# Editing an antibody Fv against a PPC domain protein

The site on this PPC domain-containing protein from Bacillota posed a problem of mixed chemistry. Acidic and basic side chains lay among small nonpolar patches, mostly on loops, so a binder had to accommodate both charges as well as exposed backbone.

Target: MANLYVKKMEGHSGRRLAFRLAYGCDLLEALQGIVEEADVLFGSINFLGAVQKARVGYYLQDEKRFITLDLDEPMEILSGLGNVSLKDGKPFVHAHVTFLDRTGTIRGGHLLPGTIVFAGEVFIEELELPAPPERVDDPVTGLSLWE

Starting Fv: VH: DVQLQESGPSLVKPSQTLSLTCSVTGDSARRMSWSWIRKFPGNRLEYMGYVARRGNTDYNPSLKSRISITRDTSKNQYYLDLNSVTTEDTATYYCANGAGEYWGQGTLVTVSA VL: DIVLTQSPATLSVTPGNSVSLSCRASQSVGNDLHWYQQKSHESPRLLIKAASTRMSGIPSRFSGSGSGTDFTLSINSVETEDFGMYFCQQYSSTLFTFGGGTKLEIK

Predicted complex (target, then binder):
């Protein structure tokens, strides 16, 4: 029987945290600062709001590298989905976003620094585990993934 | 580094409560969950349960009616209470962090009249 | 309960030879498997976490492989300090379980 997954984790709900982001902050840096301050070891992140501009990545699977897309215009954040996990002993945010631009076109990608908040509302749900995983380099994908 | 030490009685009479303390040192210990494991004669290991960082507990179903794992985070101490013991509870008891990276030295508890 | 079956129960080896220890789970545990060594009068020592990740300070002659239900601990060129008990442990569910152990002894 083929394996459906390489990592299974079962735990309990920890804290549920909510934040209203500061106008003009960097979205990823703010999320990163929040999880570090709250010392969140493993959890889910969701958010919505609006940005003044965005910078996102797209992973080129064949080349195992990201390209950067600059989306230099105000947009709605239709969905922000992410997680927090440990990397090198430090809480680390991984998030993807979808945006709506002024023409009604959907855009988005892997959240990068350079995405500037107009308004942001964030929920973080901890998953309490006996042994939260670390992110490690995965040679198959070239990504840093849960061990 | 994190260090663990079990303490408590080495002899407990049947029907009494076995009570053990795990004392923990080290700065990174505040991020960890804490487990109790016991080793029976014959090298069989049994996971008893844990208390997580935010206070959630999970217990081995075979022990769930008799076990309590509690903590005093101000003292960095974690406690095992096992009620209504029998001679079958004779074992070496260990505390460990949830990841299994740090273990105490273990303490032999004999249940005997 | 997830049952972990370790084989063989006892493994006799001459130092310098290589060995493989087996751990099989009754249902998939993904990569959520630890390997421990326990020598006489000592506490268990975590060798390999998450099926294949060697802990800091563990000699490179130890390696872990496998996923899902079948796992192997390999020891290349066994040294005299390696003799003792070896246990696998899964942490895929809230009830963690251990294998019955393999005793590694000198031939």
């Amino acid at each position: 029987m083929a394996n459906l997954y390489v990592k299974k984790m079962e735990g309990h709900s920890g804290r549920r945290l909510a934040f209203r982001l500061a106008y003009g902050c960097d979205l990823l840096e703010a999320l990163q600062g929040i999880v570090e301050e709250a010392d969140v070891l493993f959890g889910s992140i969701n958010f919505l709001g609006a940005v003044q501009k965005a910078r996102v990545g797209y992973y080129l699977q064949d080349e195992k590298r990201f390209i950067t897309l600059d989306l230099d215009e105000p947009m709605e954040i239709l969905s922000g989905l992410g997680n927090v996990s440990l990397k090198d002993g430090k809480p680390f945010v991984h998030a993807h976003v979808t945006f709506l631009d002024r023409t009604g076109t959907i855009r988005g990608g892997h959240l990068l620094p350079g995405t500037i908040v107009f308004a942001g509302e964030v929920f973080i749900e901890e998953l309490e585990l006996p042994a939260p995983p670390e992110r490690v380099d995965d040679p198959v994908t070239g990504l840093s993934l849960w061990e | 580094d994190v260090q663990l030490q079990e303490s408590g009685p080495s002899l407990v009479k049947p029907s009494q409560t076995l009570s053990l303390t795990c004392s923990v040192t080290g700065d990174s210990a505040r991020r960890m969950s804490w487990s109790w494991i016991r080793k029976f004669p014959g090298n069989r290991l049994e996971y008893m349960g844990y208390v997580a960082r935010r206070g959630n507990t999970d217990y081995n179903p075979s022990l769930k009616s008799r076990i309590s794992i509690t903590r005093d985070t101000s003292k960095n101490q974690y406690y095992l209470d096992l009620n209504s013991v029998t001679t079958e509870d004779t074992a070496t008891y260990y505390c460990a962090n949830g990841a299994g990276e740090y273990w105490g030295q273990g303490t032999l508890v004999t249940v005997s009249a | 309960d997830i049952v972990l079956t370790q084989s063989p129960a006892t493994l006799s080896v001459t130092p310098g030879n290589s060995v493989s220890l087996s751990c099989r789970a009754s249902q998939s545990v993904g990569n959520d498997l630890h390997w421990y060594q326990q020598k006489s009068h000592e506490s268990p020592r975590l060798l390999i976490k998450a099926a294949s990740t060697r802990m800091s300070g563990i000699p490179s002659r130890f390696s872990g492989s496998g996923s899902g239900t079948d796992f192997t601990l390999s020891i290349n060129s066994v040294e005299t300090e390696d003799f003792g008990m070896y246990f696998c442990q899964q942490y895929s569910s809230t009830l963690f379980t251990f294998g019955g152990g393999t005793k590694l002894e000198i031939k």

All structures and binding outcomes here were predicted, and none was measured. Numbering runs sequentially along each chain rather than by an antibody scheme. Binder residues carry VH or VL, and unprefixed residues belong to the target. Each candidate was built on and compared with the parent, the best design so far.

## VH W34->L + VH A52->L + VL T94->L

VH A52 rested against E128 and VL T94 against E10, while VH W34 had no lasting target contact. The candidate was predicted to bind more tightly and became the parent. VH L52 reached H12, E128, L129 and P130, whereas the other two positions gained nothing. Better nonpolar filling at VH 52 was a plausible cause, although the edits were not separated.

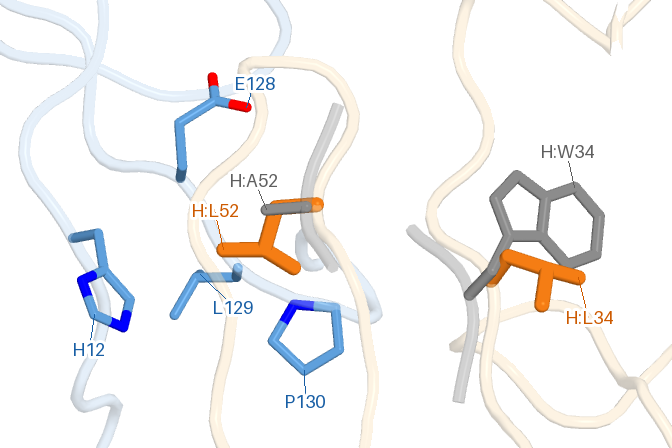
VH A52->L + VH W34->L with H12, E128, L129 and P130, showing old side chains in gray, new ones in orange and target residues in blue. Throughout, dashed lines are the polar contacts of just the one model drawn; a bond that most other predictions lack is treated as absent in the text.

## VH R31->K + VH M32->I + VH S33->N + VH N56->R

VH R31 paired with D39, touched L41 and hydrogen-bonded to the G89 backbone. VH S33 met P130, VH N56 met H12 and S13, and VH M32 had no steady partner. This combination was predicted to bind more weakly. VH N33 added a bond to the L129 backbone and VH R56 a salt bridge to E128, but VH K31 kept only the D39 bridge. Losing arginine's broader contacts may have outweighed the gains.

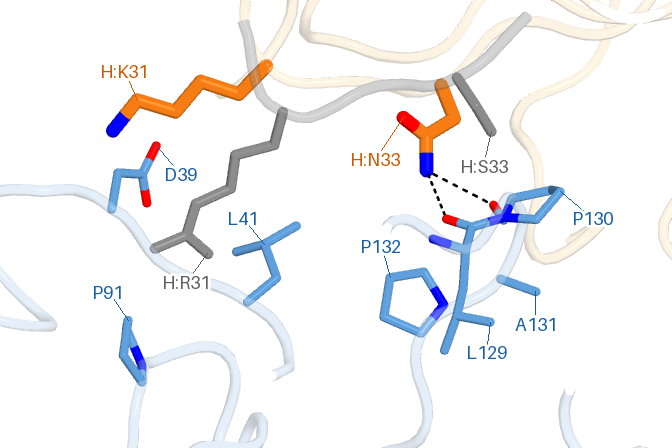
VH R31->K + VH S33->N with D39, L41, L129 and P130.

## VL D32->S + VL S92->T + VL S93->T

VL D32 formed a salt bridge with K7, and neither serine engaged the target steadily. Predicted to bind more tightly, this candidate became the parent. The bridge disappeared, but VL T93 lay against E10, and VL N31 bonded to K7 and the V6 backbone. A smaller residue at VL 32 may have let its neighbor settle onto the target loop.

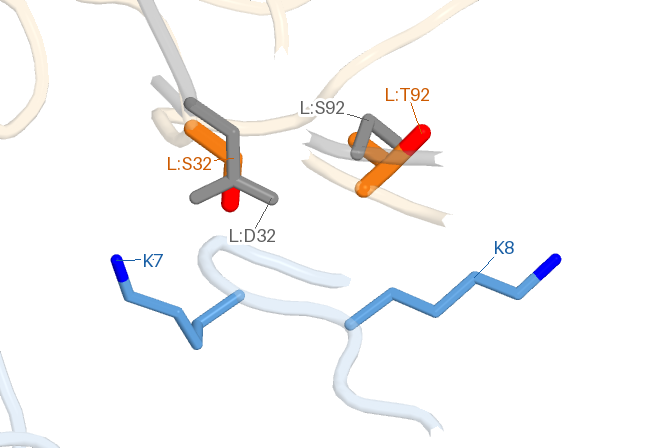
VL D32->S + VL S92->T with K7 and K8.

## VH R31->S + VL G30->S + VL N31->S

VH R31 held D39, L41 and G89, VL N31 held V6 and K7, and VL G30 grazed Y5 and V6. The serine version was predicted to bind more weakly. VH S31 had no steady partner and both VL serines only brushed the target, suggesting that useful anchors had been removed on both chains.

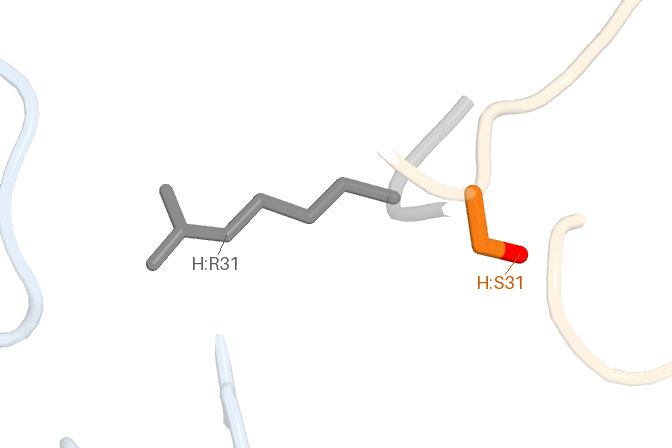
VH R31->S, with the old binder laid onto the new pose and no target residue near enough to draw.

## VH Y50->W + VH R53->S + VH D58->E

VH R53 bridged to D39 and E126 and leaned on L41, while VH Y50 touched P130 and VH D58 bonded to H12. The result was predicted to bind more weakly. VH W50 and VH E58 retained their partners, but VH S53 merely skimmed E128. The missing salt bridges were the likeliest cost.

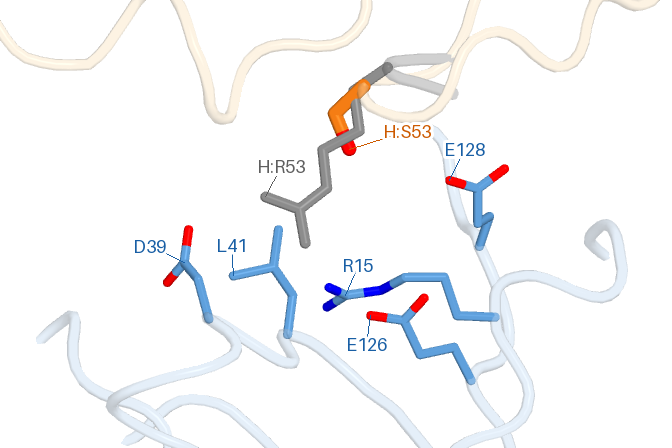
VH R53->S with R15, D39, L41, E126 and E128.

## VH R31->S + VH S33->N + VH L52->Q

In the parent, VH R31 paired with D39, VH S33 bonded to the P130 backbone, and VH L52 covered H12 and E128 through P130. The candidate was predicted to bind far more weakly. No reliable binding arrangement emerged, so contacts could not explain the loss.

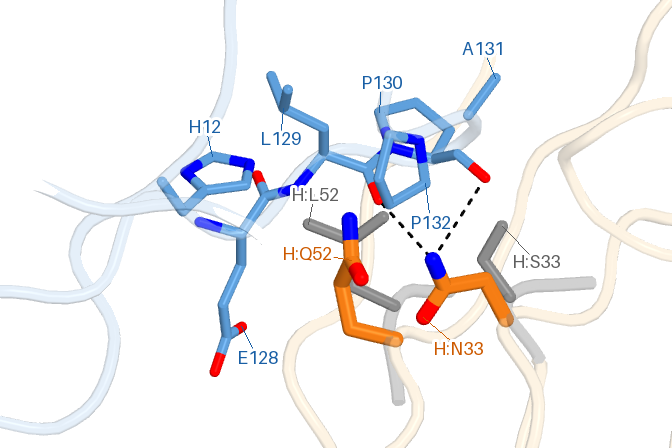
VH L52->Q + VH S33->N with H12, E128, L129 and P130.

## VH R53->H + VH R54->Q + VL N31->M + VL A50->N

Between them, the arginines paired with D39, E126 and E128. VL N31 bonded to V6 and K7, and VL A50 touched E147. This Fv was predicted to bind far more weakly. VH H53 and VH Q54 kept some packing but no salt bridges, VL M31 lost both hydrogen bonds, and VL N50 bonded to K7. Pairing with the acids apparently mattered more than relieving repulsion from nearby R15.

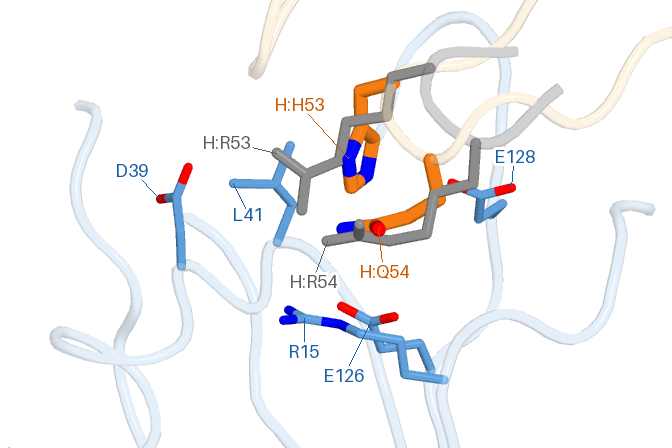
VH R54->Q + VH R53->H with R15, D39, L41, E126 and E128.

## VH D58->F + VH G98->Y + VL G30->T

VH D58 bonded to H12, VH G98 skimmed P130 and A131, and VL G30 grazed Y5 and V6. With these edits, the Fv was predicted to bind much more weakly. VH Y98 pressed against P130 and A131 and VL T30 against Y5, but VH F58 lost H12 and VH S33 lost P130. The tyrosine may have displaced a better contact.

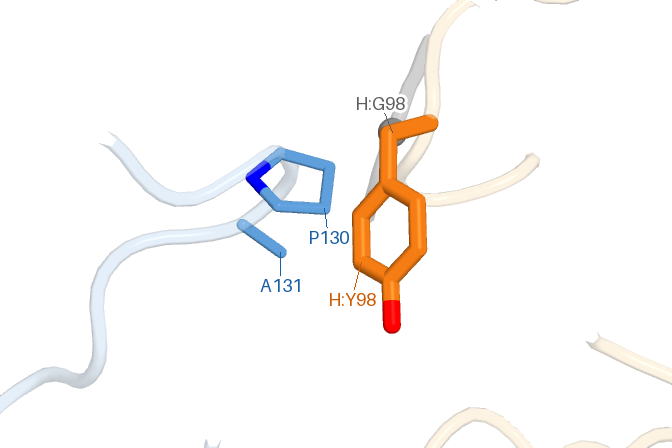
VH G98->Y with P130 and A131.

## VH R31->H + VH Y50->L + VH R54->Y

VH R31 paired with D39, VH R54 paired with E126 and E128, and VH Y50 lay on P130. The edited binder was predicted to bind more weakly. VH L50 still met P130, and VH Y54 hydrogen-bonded to R15, E126 and E128, but VH H31 disengaged. Neutral contacts seemingly did not repay the lost charge pairs.

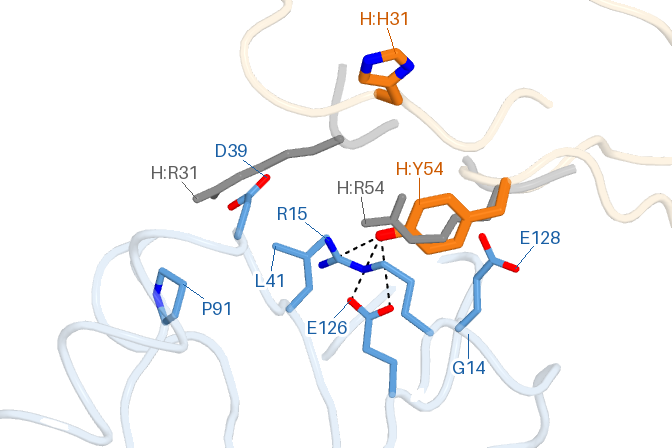
VH R54->Y + VH R31->H with R15, D39, E126 and E128.

## VH R53->F + VH N56->R + VL Y91->D

VH R53 bridged to D39 and E126, VH N56 touched H12, and VL Y91 bonded to K7. This set was predicted to bind far more weakly. VH F53 kept only L41 and VL D91 had no stable partner. VH R56 gained a bridge to E128, which was probably too little compensation.

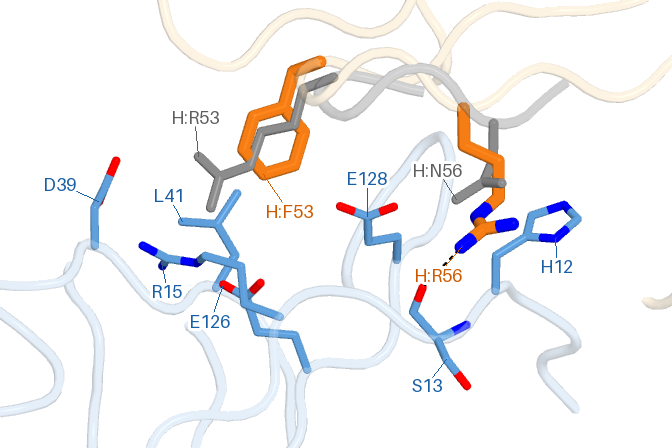
VH R53->F + VH N56->R with H12, D39, L41, E126 and E128.

## VH R31->K + VL T53->S + VL Y91->L

VH R31 engaged D39, L41 and G89, while VL T53 bonded to E147 and VL Y91 to K7. The candidate was predicted to bind more weakly. VL S53 preserved its bond, but VH K31 hardly reached D39 and VL L91 lost K7. Positive charge alone again seemed insufficient at VH 31.

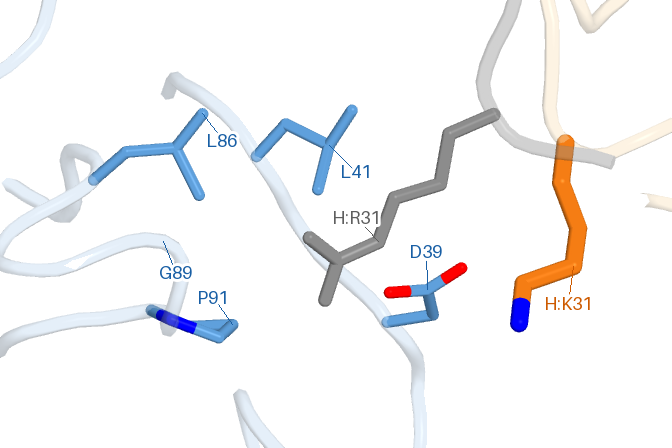
VH R31->K with D39, L41 and G89.

## VH S33->H + VL Y91->D + VL L95->I

VH S33 bonded to the P130 backbone and VL Y91 to K7, while VL L95 lacked a steady contact. Together the edits gave an Fv predicted to bind far more weakly. VH H33 bonded to L129 instead and touched P130 and P132. VL D91 lost K7 and VL T53 lost E147, perhaps reflecting a disturbed VL fit.

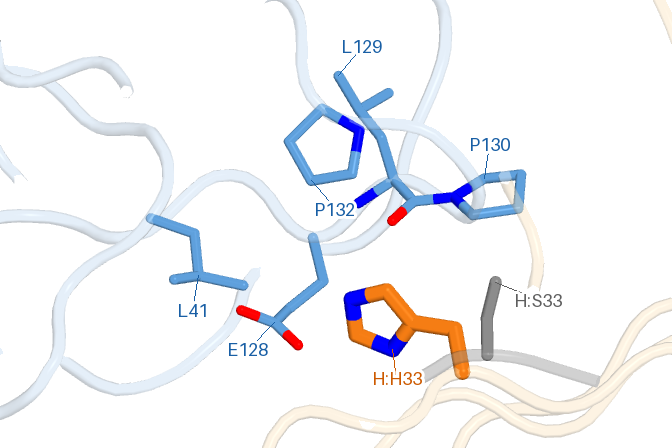
VH S33->H with L129, P130 and P132.

## VH S33->N + VH N56->I + VH G100->L + VL S28->L

VH S33 held P130, VH N56 touched H12, VL S28 grazed N3 and Y5, and VH G100 had no steady partner. This candidate was predicted to bind more tightly and became the parent. VH N33 bonded to the backbone of both L129 and P130, VH I56 covered H12 and E128, and VH Y50 replaced VH D58 at H12. Neither new leucine made firm contact. VH N33 had also appeared in two losing candidates, so any benefit from it probably depended on the accompanying edits.

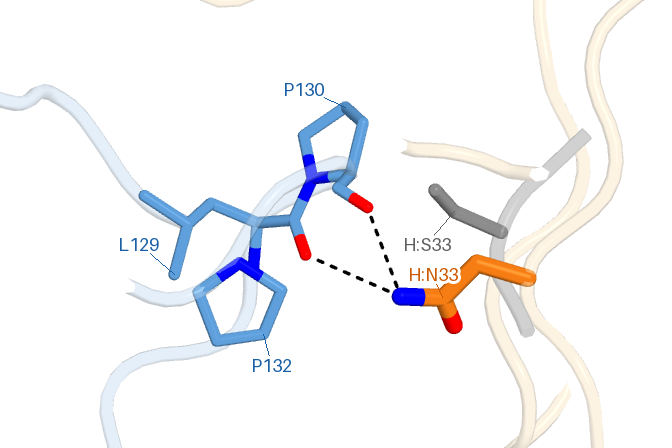
VH S33->N with L129, P130 and P132.

## VH R53->F + VL G30->M + VL S32->E

VH R53 held D39 and L41, VL S32 bonded to K7, and VL G30 brushed Y5 and V6. The resulting Fv was predicted to bind much more weakly. VL E32 bridged to K7 and VL M30 added packing, but VL N31 lost V6 and K7, and VH F53 lost D39. Larger neighbors may have crowded VL N31 away.

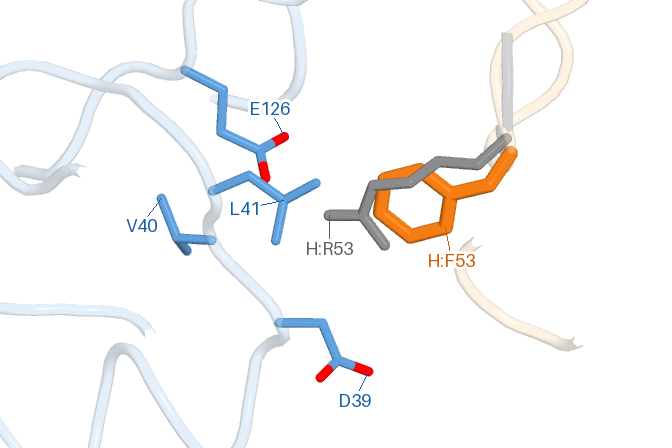
VH R53->F with D39, V40, L41 and E126.

## VH G98->S + VL N31->K + VL A50->N

VH G98 skimmed P130 and A131, VL N31 engaged V6 and K7, and VL A50 touched E147. This combination was predicted to bind far more weakly. VH S98 met P130 and VL N50 bonded to E147, but VL K31 kept only its backbone bond to V6, and VL S32 lost K7. Repulsion between the new lysine and K7 may have contributed.

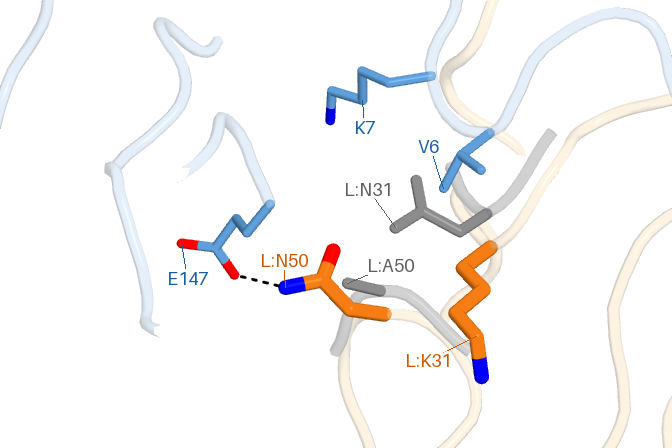
VL N31->K + VL A50->N with V6, K7 and E147.

## VH N33->Q + VL L28->M + VL A50->Q

VH N33 held L129 and P130, VL L28 grazed A2, N3 and Y5, and VL A50 lay against E147. The candidate was predicted to bind more weakly. VL M28 bonded to Y5 and VL Q50 to E147, but VH Q33 stopped packing against P130, and VL N31 and VL S32 lost their bonds to K7. These mixed changes offered no clear explanation.

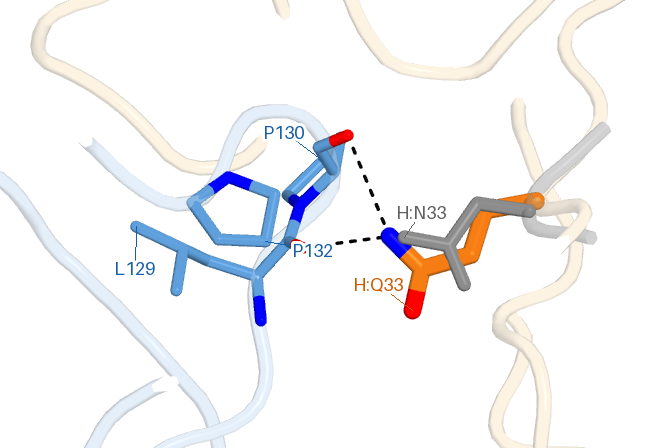
VH N33->Q with L129, P130 and P132.

## VH R53->L + VL Y91->Q + VL F96->L

VH R53 engaged D39 and L41, VL Y91 bonded to K7, and VL F96 rested on P130. This version was predicted to bind more weakly. VH L53 and VL Q91 made only glancing contacts and VL L96 no steady one, so the cost was probably shared.

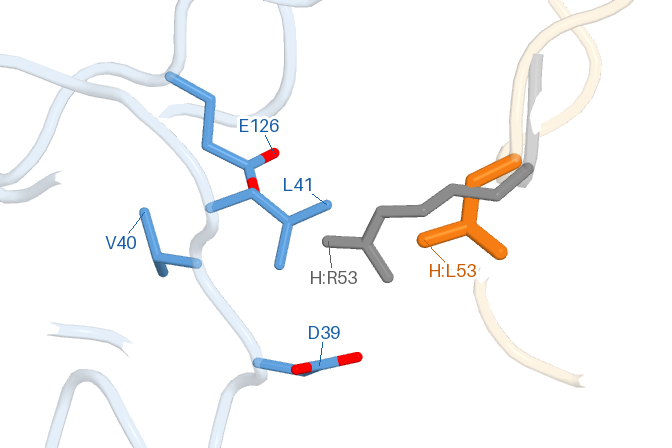
VH R53->L with D39, V40, L41 and E126.

## The resulting design and the target's preferences

The best design combined VH S33->N + VH W34->L + VH A52->L + VH N56->I + VH G100->L with VL S28->L + VL D32->S + VL S92->T + VL S93->T + VL T94->L. It was predicted to bind far more tightly than the start, with a confidently modelled interface.

Final Fv: VH: DVQLQESGPSLVKPSQTLSLTCSVTGDSARRMNLSWIRKFPGNRLEYMGYVLRRGITDYNPSLKSRISITRDTSKNQYYLDLNSVTTEDTATYYCANGALEYWGQGTLVTVSA VL: DIVLTQSPATLSVTPGNSVSLSCRASQLVGNSLHWYQQKSHESPRLLIKAASTRMSGIPSRFSGSGSGTDFTLSINSVETEDFGMYFCQQYTTLLFTFGGGTKLEIK

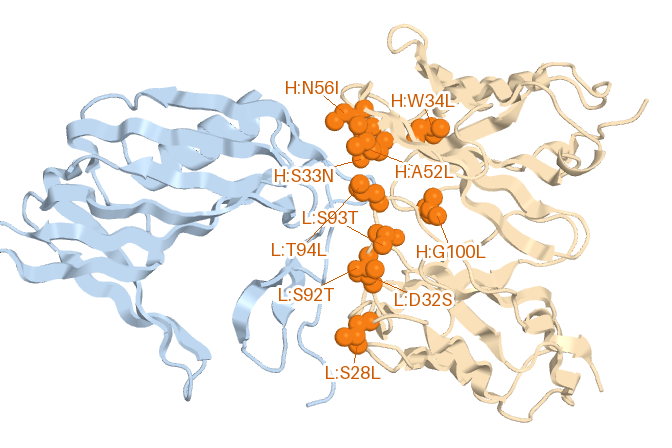
The final complex, with the target pale blue, the binder pale orange and side chains that differ from the start as orange spheres.

Because edits always came in groups, preferences at single positions remained inferences. The predictions favored arginines at VH 31, 53 and 54, facing D39 and E126, despite nearby R15. Around H12 and E128 through P130, they favored nonpolar packing from VH L52, VH I56 and VL L94, aromatic rings at VH 50 and VL 96, and the short amide of VH N33 to bond with exposed backbone.

Near V6 and K7, they favored neutral hydrogen-bonding residues (VL N31, VL S32 and VL Y91) over charged ones, even where an acid could form a salt bridge. They argued against replacing the three arginines, putting a polar residue at VH 52, or enlarging VH G98, VL G30 or VL A50, since new contacts there repeatedly came with losses elsewhere.